Student: The target is a DUF4124 domain-containing protein from Leptospira, possibly a single domain of it: MHLTRGIFLFFLGFAATTYLSAEPTTYQYLDGNGNRFLVSGDSKKTIQYIPITAEQSSSGTYSGGDPVTKIINEKEYSVLADYFNKALDQKKIRIQNRVKGSGFVSVQGKKKQGYILDGSSVEKKELESYLFFLIGRIQ

The starting design is an 81-residue minibinder: DEEEELESPAGYLLAFHRMYVRMQNRNEPYREILRKAKELYEKLLKFKPKGDEEEDEEFQEVAAQFESALRQLEEKAKEEQ

Co-folded model of the target and the binder:
């Protein structure tokens, strides 16, 4: 009798904790040099730039510059999301291996996808250009 | 061609980005991109808000970002020679 009641309460507690999580949409882009962009679709839309440092680079001399974290407005986020989704949806530009100049694009939230994109593709170039533009850089 | 009227300072930054990407995709020289960017910047300056402190702060931030982009374009145009 006590064993059955204890097991029932354990299962209820277990189930409740597993069903309450909701993740906001998060986009990620990794350029060919190892610089990372994280874009959050939470209540405040943010872009975070996490550059590679010279110490972390394979050459020992390359730096991606300074880190940036900023709030972006709803229009900027909407345009950025469109660039990400176009890049994620284009099957013709997906490649199997990280090669010089490639980009890694991913999304997490309601869906989970990630692809390595051909460095010469228009979709990868436009996404990368806009990401750098939002942190104040002209590529 | 129909020119969209820009309703906010932030719209000028997006217009600049779209122009930049389009002109780059057509392999236009940085000198020409810079010229067009300066024309767009002059339009931004004529849009200066009056009497709204919050809107003044937004305008100043946008103008500073646009000016930084112009300086970067000037460097690219010099290197292009």
């Amino acid at each position: 009798m006590h064993l059955t009641r204890g097991i029932f309460l354990f299962f209820l507690g277990f189930a409740a904790t597993t069903y309450l999580s909701a993740e906001p949409t998060t986009y990620q882009y990794l350029d060919g040099n190892g610089n990372r962009f994280l874009v959050s679709g939470d209540s405040k839309k943010t872009i975070q730039y996490i550059p590679i440092t010279a110490e972390q680079s394979s050459s020992g001399t390359y730096s991606g510059g300074d880190p940036v974290t900023k709030i972006i407005n709803e229009k900027e986020y909407s345009v950025l999301a469109d660039y990400f989704n176009k890049a994620l949806d284009q099957k013709k530009i997906r490649i199997q291996n990280r090669v010089k100049g490639s980009g890694f694009v991913s999304v997490q939230g309601k869906k989970k996808q990630g692809y390595i994109l051909d460095g010469s593709s228009v979709e990868k170039k436009e996404l990368e250009s806009y990401l750098f533009f939002l942190i104040g850089r002209i590529q | 061609d129909e020119e969209e009227e820009l309703e906010s300072p932030a719209g000028y930054l997006l217009a600049f980005h779209r122009m930049y990407v389009r002109m780059q995709n057509r392999n236009e020289p940085y000198r020409e991109i810079l010229r067009k960017a300066k024309e767009l910047y002059e339009k931004l300056l004529k849009f200066k808000p009056k009497g709204d402190e919050e809107e003044d702060e937004e305008f100043q931030e946008v103008a500073a970002q646009f000016e930084s982009a112009l300086r970067q374009l000037e460097e690219k145009a010099k290197e292009e020679q």

Where do they meet?

Tutor: The binder's first and third helices lie against a helical surface of the target that includes V79, Y83, E126, Y130 and F133, and against its tail, G136 to Q139. Every structure and outcome here is computed rather than measured. Each step mutates the binder and is compared with the parent, the best design so far.

Student: Step one is A69F, in the third helix, where alanine touches the target's I138. What happens?

Tutor: It ranks far better and becomes the parent. The ring reaches the target's F133, G136 and R137 as well as I138, probably filling space that a methyl group leaves empty. The binder's H17 also switches its hydrogen bond from the target's Y83 to S129.

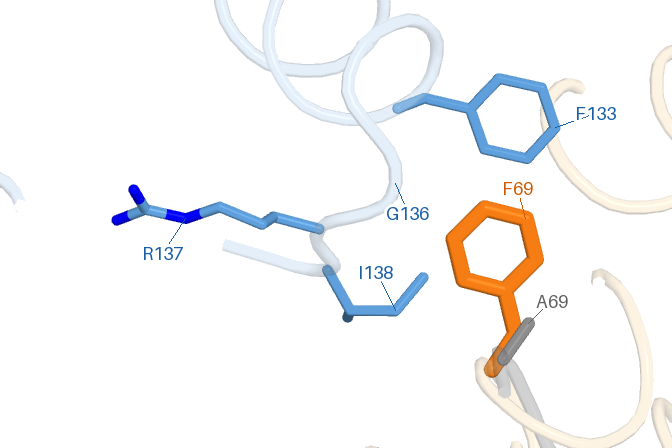
A69F beside target F133, G136, R137 and I138, with the old side chain gray, the new one orange and target residues blue. Dashes in these pictures mark polar contacts in a single prediction; the description keeps to bonds found in a majority of the models.

Student: What about L13M/K76Q? L13, in the first helix, rests on the target's F133, while K76, in the third, touches I138 and hydrogen-bonds to the Q139 backbone.

Tutor: The pair underperforms in silico, so the parent stays. Methionine still meets F133, but glutamine has no lasting contact. Losing lysine's hold on the tail may matter, though neither mutation is isolated.

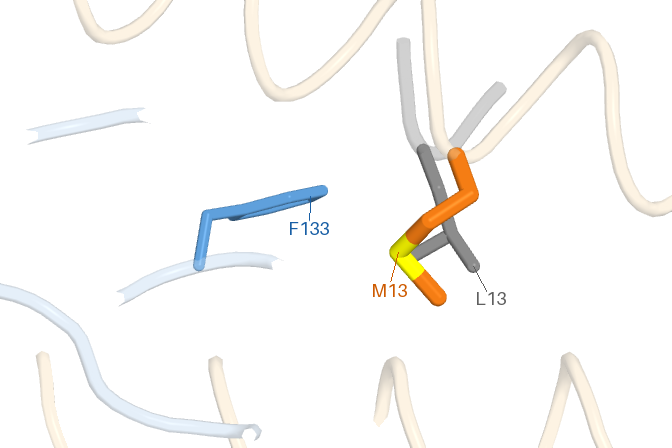
L13M beside target F133.

Student: And A63I/F69A? A63, in the third helix, makes no consistent target contact, and F69 spans F133 and the tail.

Tutor: This is predicted to bind far more weakly. I63 finds no partner, and A69 retains only I138. Since the first step isolates this position, removing the ring is the likely cause.

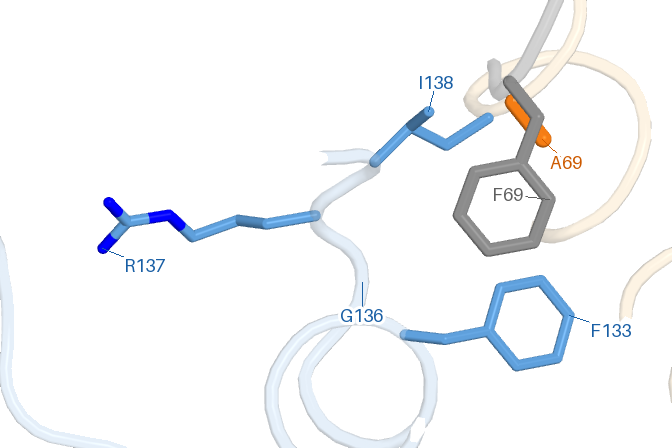
F69A beside target F133, G136, R137 and I138.

Student: Q72, in the third helix, lies against the target's I138 and hydrogen-bonds to the backbone of G136 and I138. How does Q72M fare?

Tutor: It ranks worse. Methionine still touches I138, and the binder's L73 joins it, but the hydrogen bonds disappear. Nonpolar packing apparently cannot replace an amide that pairs with the backbone.

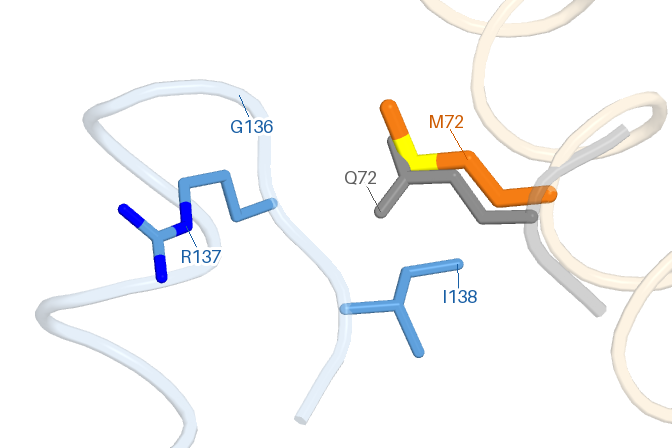
Q72M beside target G136, R137 and I138.

Student: L13V/Y30I changes the leucine on F133 and a second-helix tyrosine that grazes the target's Q139. What is the result?

Tutor: It is less likely to bind, by the model. Neither new residue keeps a target contact. Valine may be too short to reach F133, but this step cannot separate the mutations.

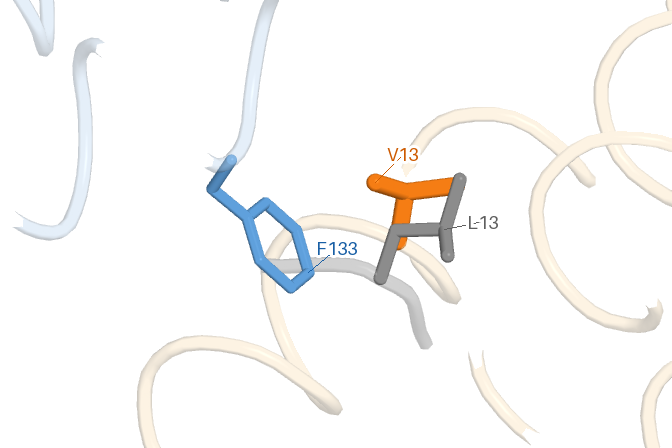
L13V beside target F133.

Student: How about F69L, replacing the ring that lies across F133 and the tail?

Tutor: That is predicted to be very damaging. Leucine touches the same target residues, although the binder's F16 loses I138. The contacts alone hardly explain so large a drop; perhaps a flat ring fits this surface more closely than a branched chain.

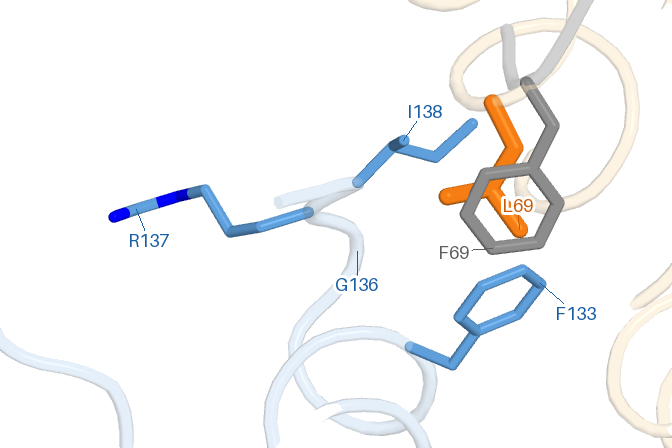
F69L beside target F133, G136, R137 and I138.

Student: A10, in the first helix, has no regular contact with the target. What does A10T do?

Tutor: It outperforms the parent in silico and replaces it. Threonine hydrogen-bonds to the target's N73 and rests against E76, while the binder's L14 gains K75 and Y130. A small side chain with a hydroxyl seems to suit this polar edge.

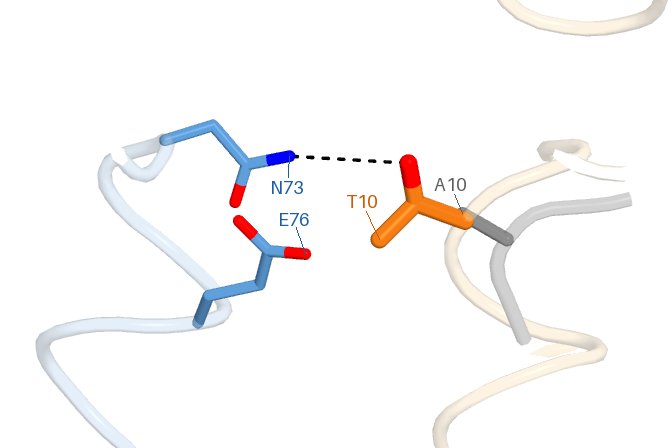
A10T beside target N73 and E76.

Student: And Q65K, where a third-helix glutamine just brushes the target's G136?

Tutor: It ranks about the same and is not kept. The lysine sits near the target's K70, a like charge, with no evident cost, perhaps because flexible side chains at the rim can stay solvated.

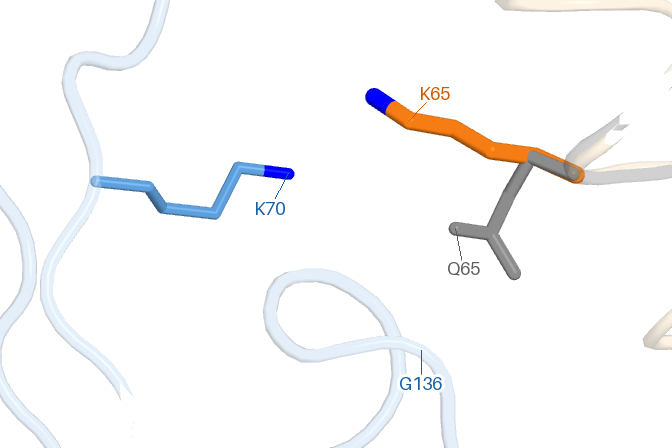
Q65K beside target K70 and G136.

Student: F69Y adds a hydroxyl to the ring contacting F133, G136, R137 and I138. How does that compare?

Tutor: It is predicted to be tolerated, with no clear gain, so phenylalanine stays. Tyrosine drops R137, keeps the other contacts and hydrogen-bonds to the F133 backbone. Set beside alanine and leucine, this suggests that the aromatic ring is what counts.

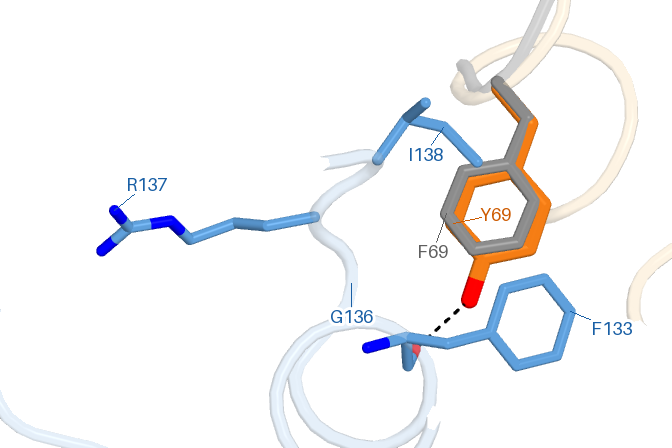
F69Y beside target F133, G136, R137 and I138.

Student: F16, in the first helix, sits against the target's F133 and I138. What happens with F16Q?

Tutor: The design is far less likely to bind, by the model. Glutamine only skims F133 and misses I138. A polar amide is probably a poor partner for these hydrophobic side chains.

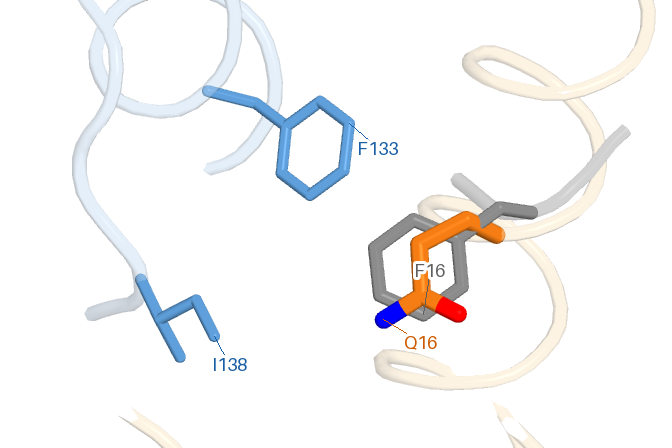
F16Q beside target F133 and I138.

Student: What of Q72R, at the glutamine that bonds to the tail's backbone?

Tutor: It is predicted to bind more weakly. Arginine touches I138 but, like methionine, loses the backbone hydrogen bonds. Although arginine can donate such bonds, its length and shape presumably do not fit here.

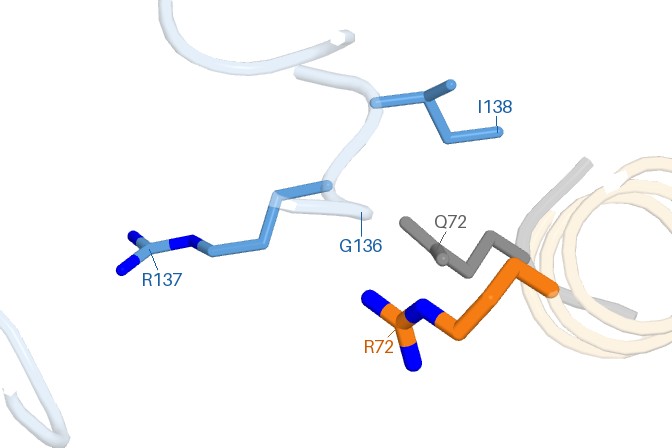
Q72R beside target G136, R137 and I138.

Student: F16L/F69L replaces both rings that contact F133 and I138. Where does it land?

Tutor: It ranks worse. L69 keeps the same partners, L16 holds only F133, and the binder's L13 loses F133. The drop is smaller than for F69L alone, which the contacts do not clearly explain. The parents also differ, so this does not show that L16 helps.

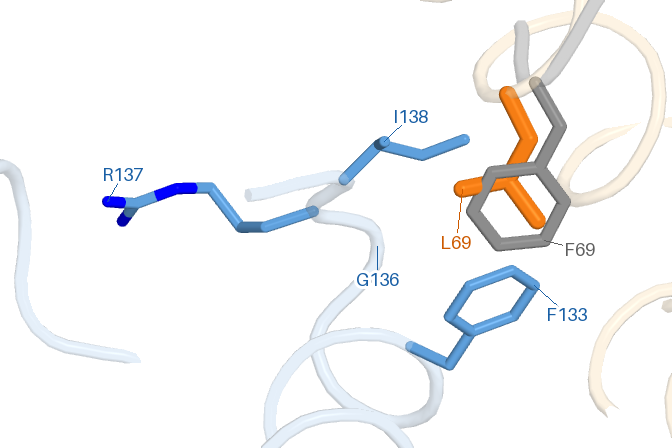
F69L beside target F133, G136, R137 and I138.

Student: What does Y30I do alone, given the tyrosine's slight contact with Q139?

Tutor: It performs on a par with the parent in silico and is not adopted. Isoleucine loses that marginal contact, apparently harmlessly. This points to L13V as the trouble in the earlier pair, albeit on a different parent.

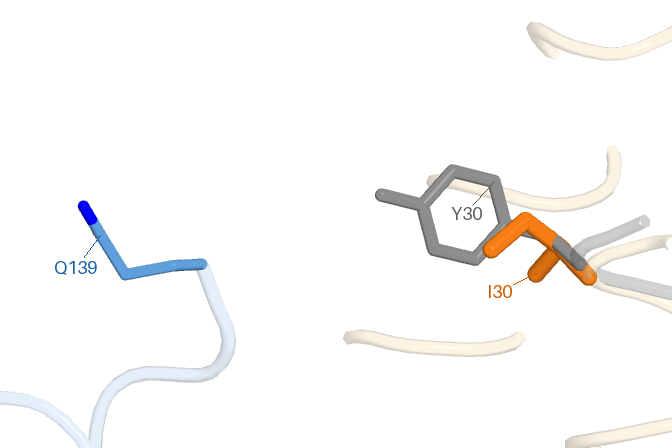
Y30I beside target Q139.

Student: And L73V, at a third-helix leucine that only grazes the target's I138?

Tutor: Predicted binding is about unchanged, and leucine stays. Valine falls out of contact, while the binder's Q24 and K76 gain hydrogen bonds to the Q139 backbone. Either these compensate or the leucine contributes little.

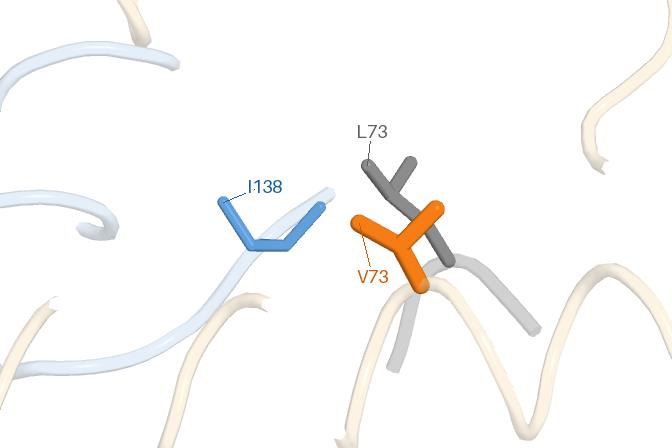
L73V beside target I138.

Student: In L13F/E80Q, the leucine lies on F133, and the glutamate, near the binder's C-terminus, has no persistent target contact. How does it go?

Tutor: The pair is predicted to be advantageous and becomes the parent. F13 reaches the target's L134 as well as F133, while Q80 stays out of contact. The binder's Y20 gains F133 and H17 bonds to Y83 again, though F16 and Q72 lose their packing against I138. Wider hydrophobic coverage is a plausible reason, but neither mutation appears alone, so the credit belongs to the pair.

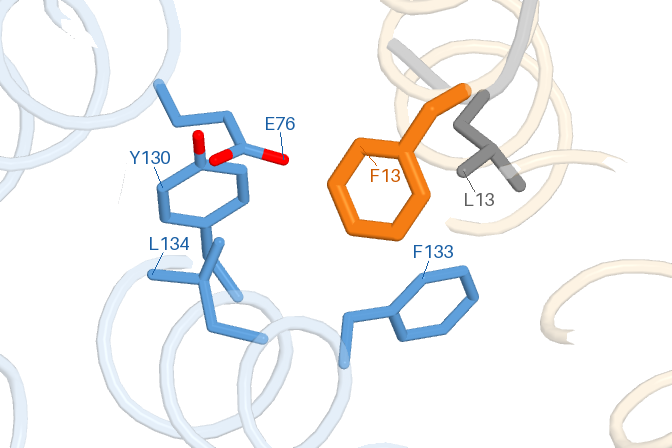
L13F beside target E76, Y130, F133 and L134.

Student: Y20, in the first helix, now touches the target's F133 and I138. What about Y20I?

Tutor: It ranks level with the parent and is not carried forward. Isoleucine keeps I138 but loses F133. Elsewhere, the binder's K76 gains a hydrogen bond to the I138 backbone, while polar links to the target's Y83, E126 and K70 vanish. The contacts do not show why this evens out, but a ring seems optional here.

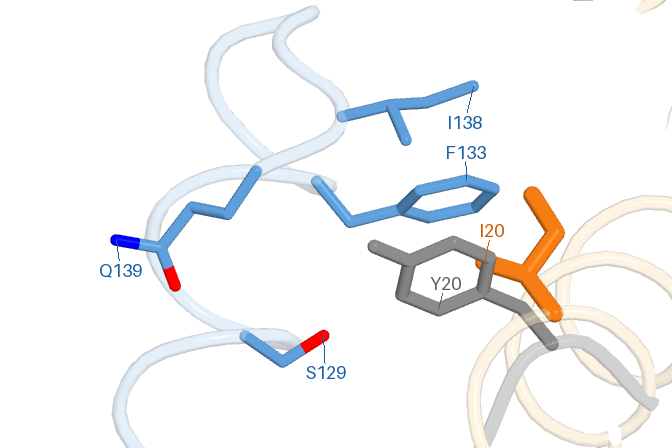
Y20I beside target S129, F133, I138 and Q139.

Student: Which design is best overall?

Tutor: The one carrying A10T/L13F/A69F/E80Q, which ranks far better than the start and has a confidently predicted interface: DEEEELESPTGYFLAFHRMYVRMQNRNEPYREILRKAKELYEKLLKFKPKGDEEEDEEFQEVAAQFESFLRQLEEKAKEQQ

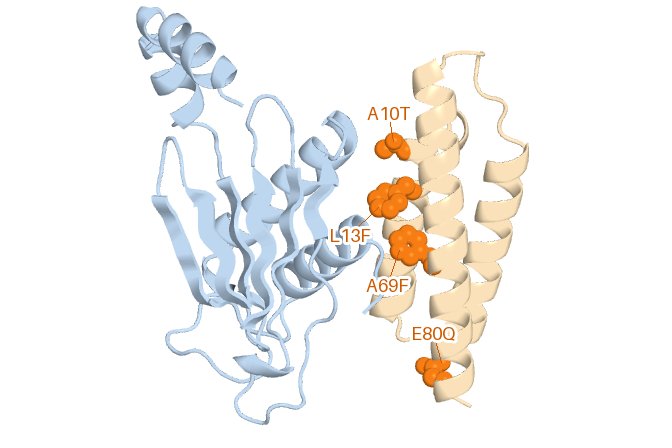
The final complex, with the target pale blue, the binder pale orange and side chains that differ from the start as orange spheres.

Student: So what does this target want from a binder?

Tutor: The predictions favor hydrophobic cover over its F133 and I138. On the binder, that means an aromatic ring at 69, phenylalanine at 16, and a large hydrophobic residue at 13, where phenylalanine ranks better in company with Q80. Around that core, they favor glutamine at 72 to pair with the tail's backbone, and threonine at 10 to reach the target's N73.

In the final model, the binder's H17 also hydrogen-bonds to Y83, S129 and the Y130 backbone, L14 covers V79, N25 bonds to E126, and E61 forms a salt bridge with K70, though no step tests those positions. Binder positions 20, 30, 65 and 73 each tolerate the substitution tried.

The predictions argue against alanine or leucine at 69, glutamine at 16, and methionine or arginine at 72. With less certainty, since the mutations come paired, they also disfavor shortening residue 13 or giving up K76.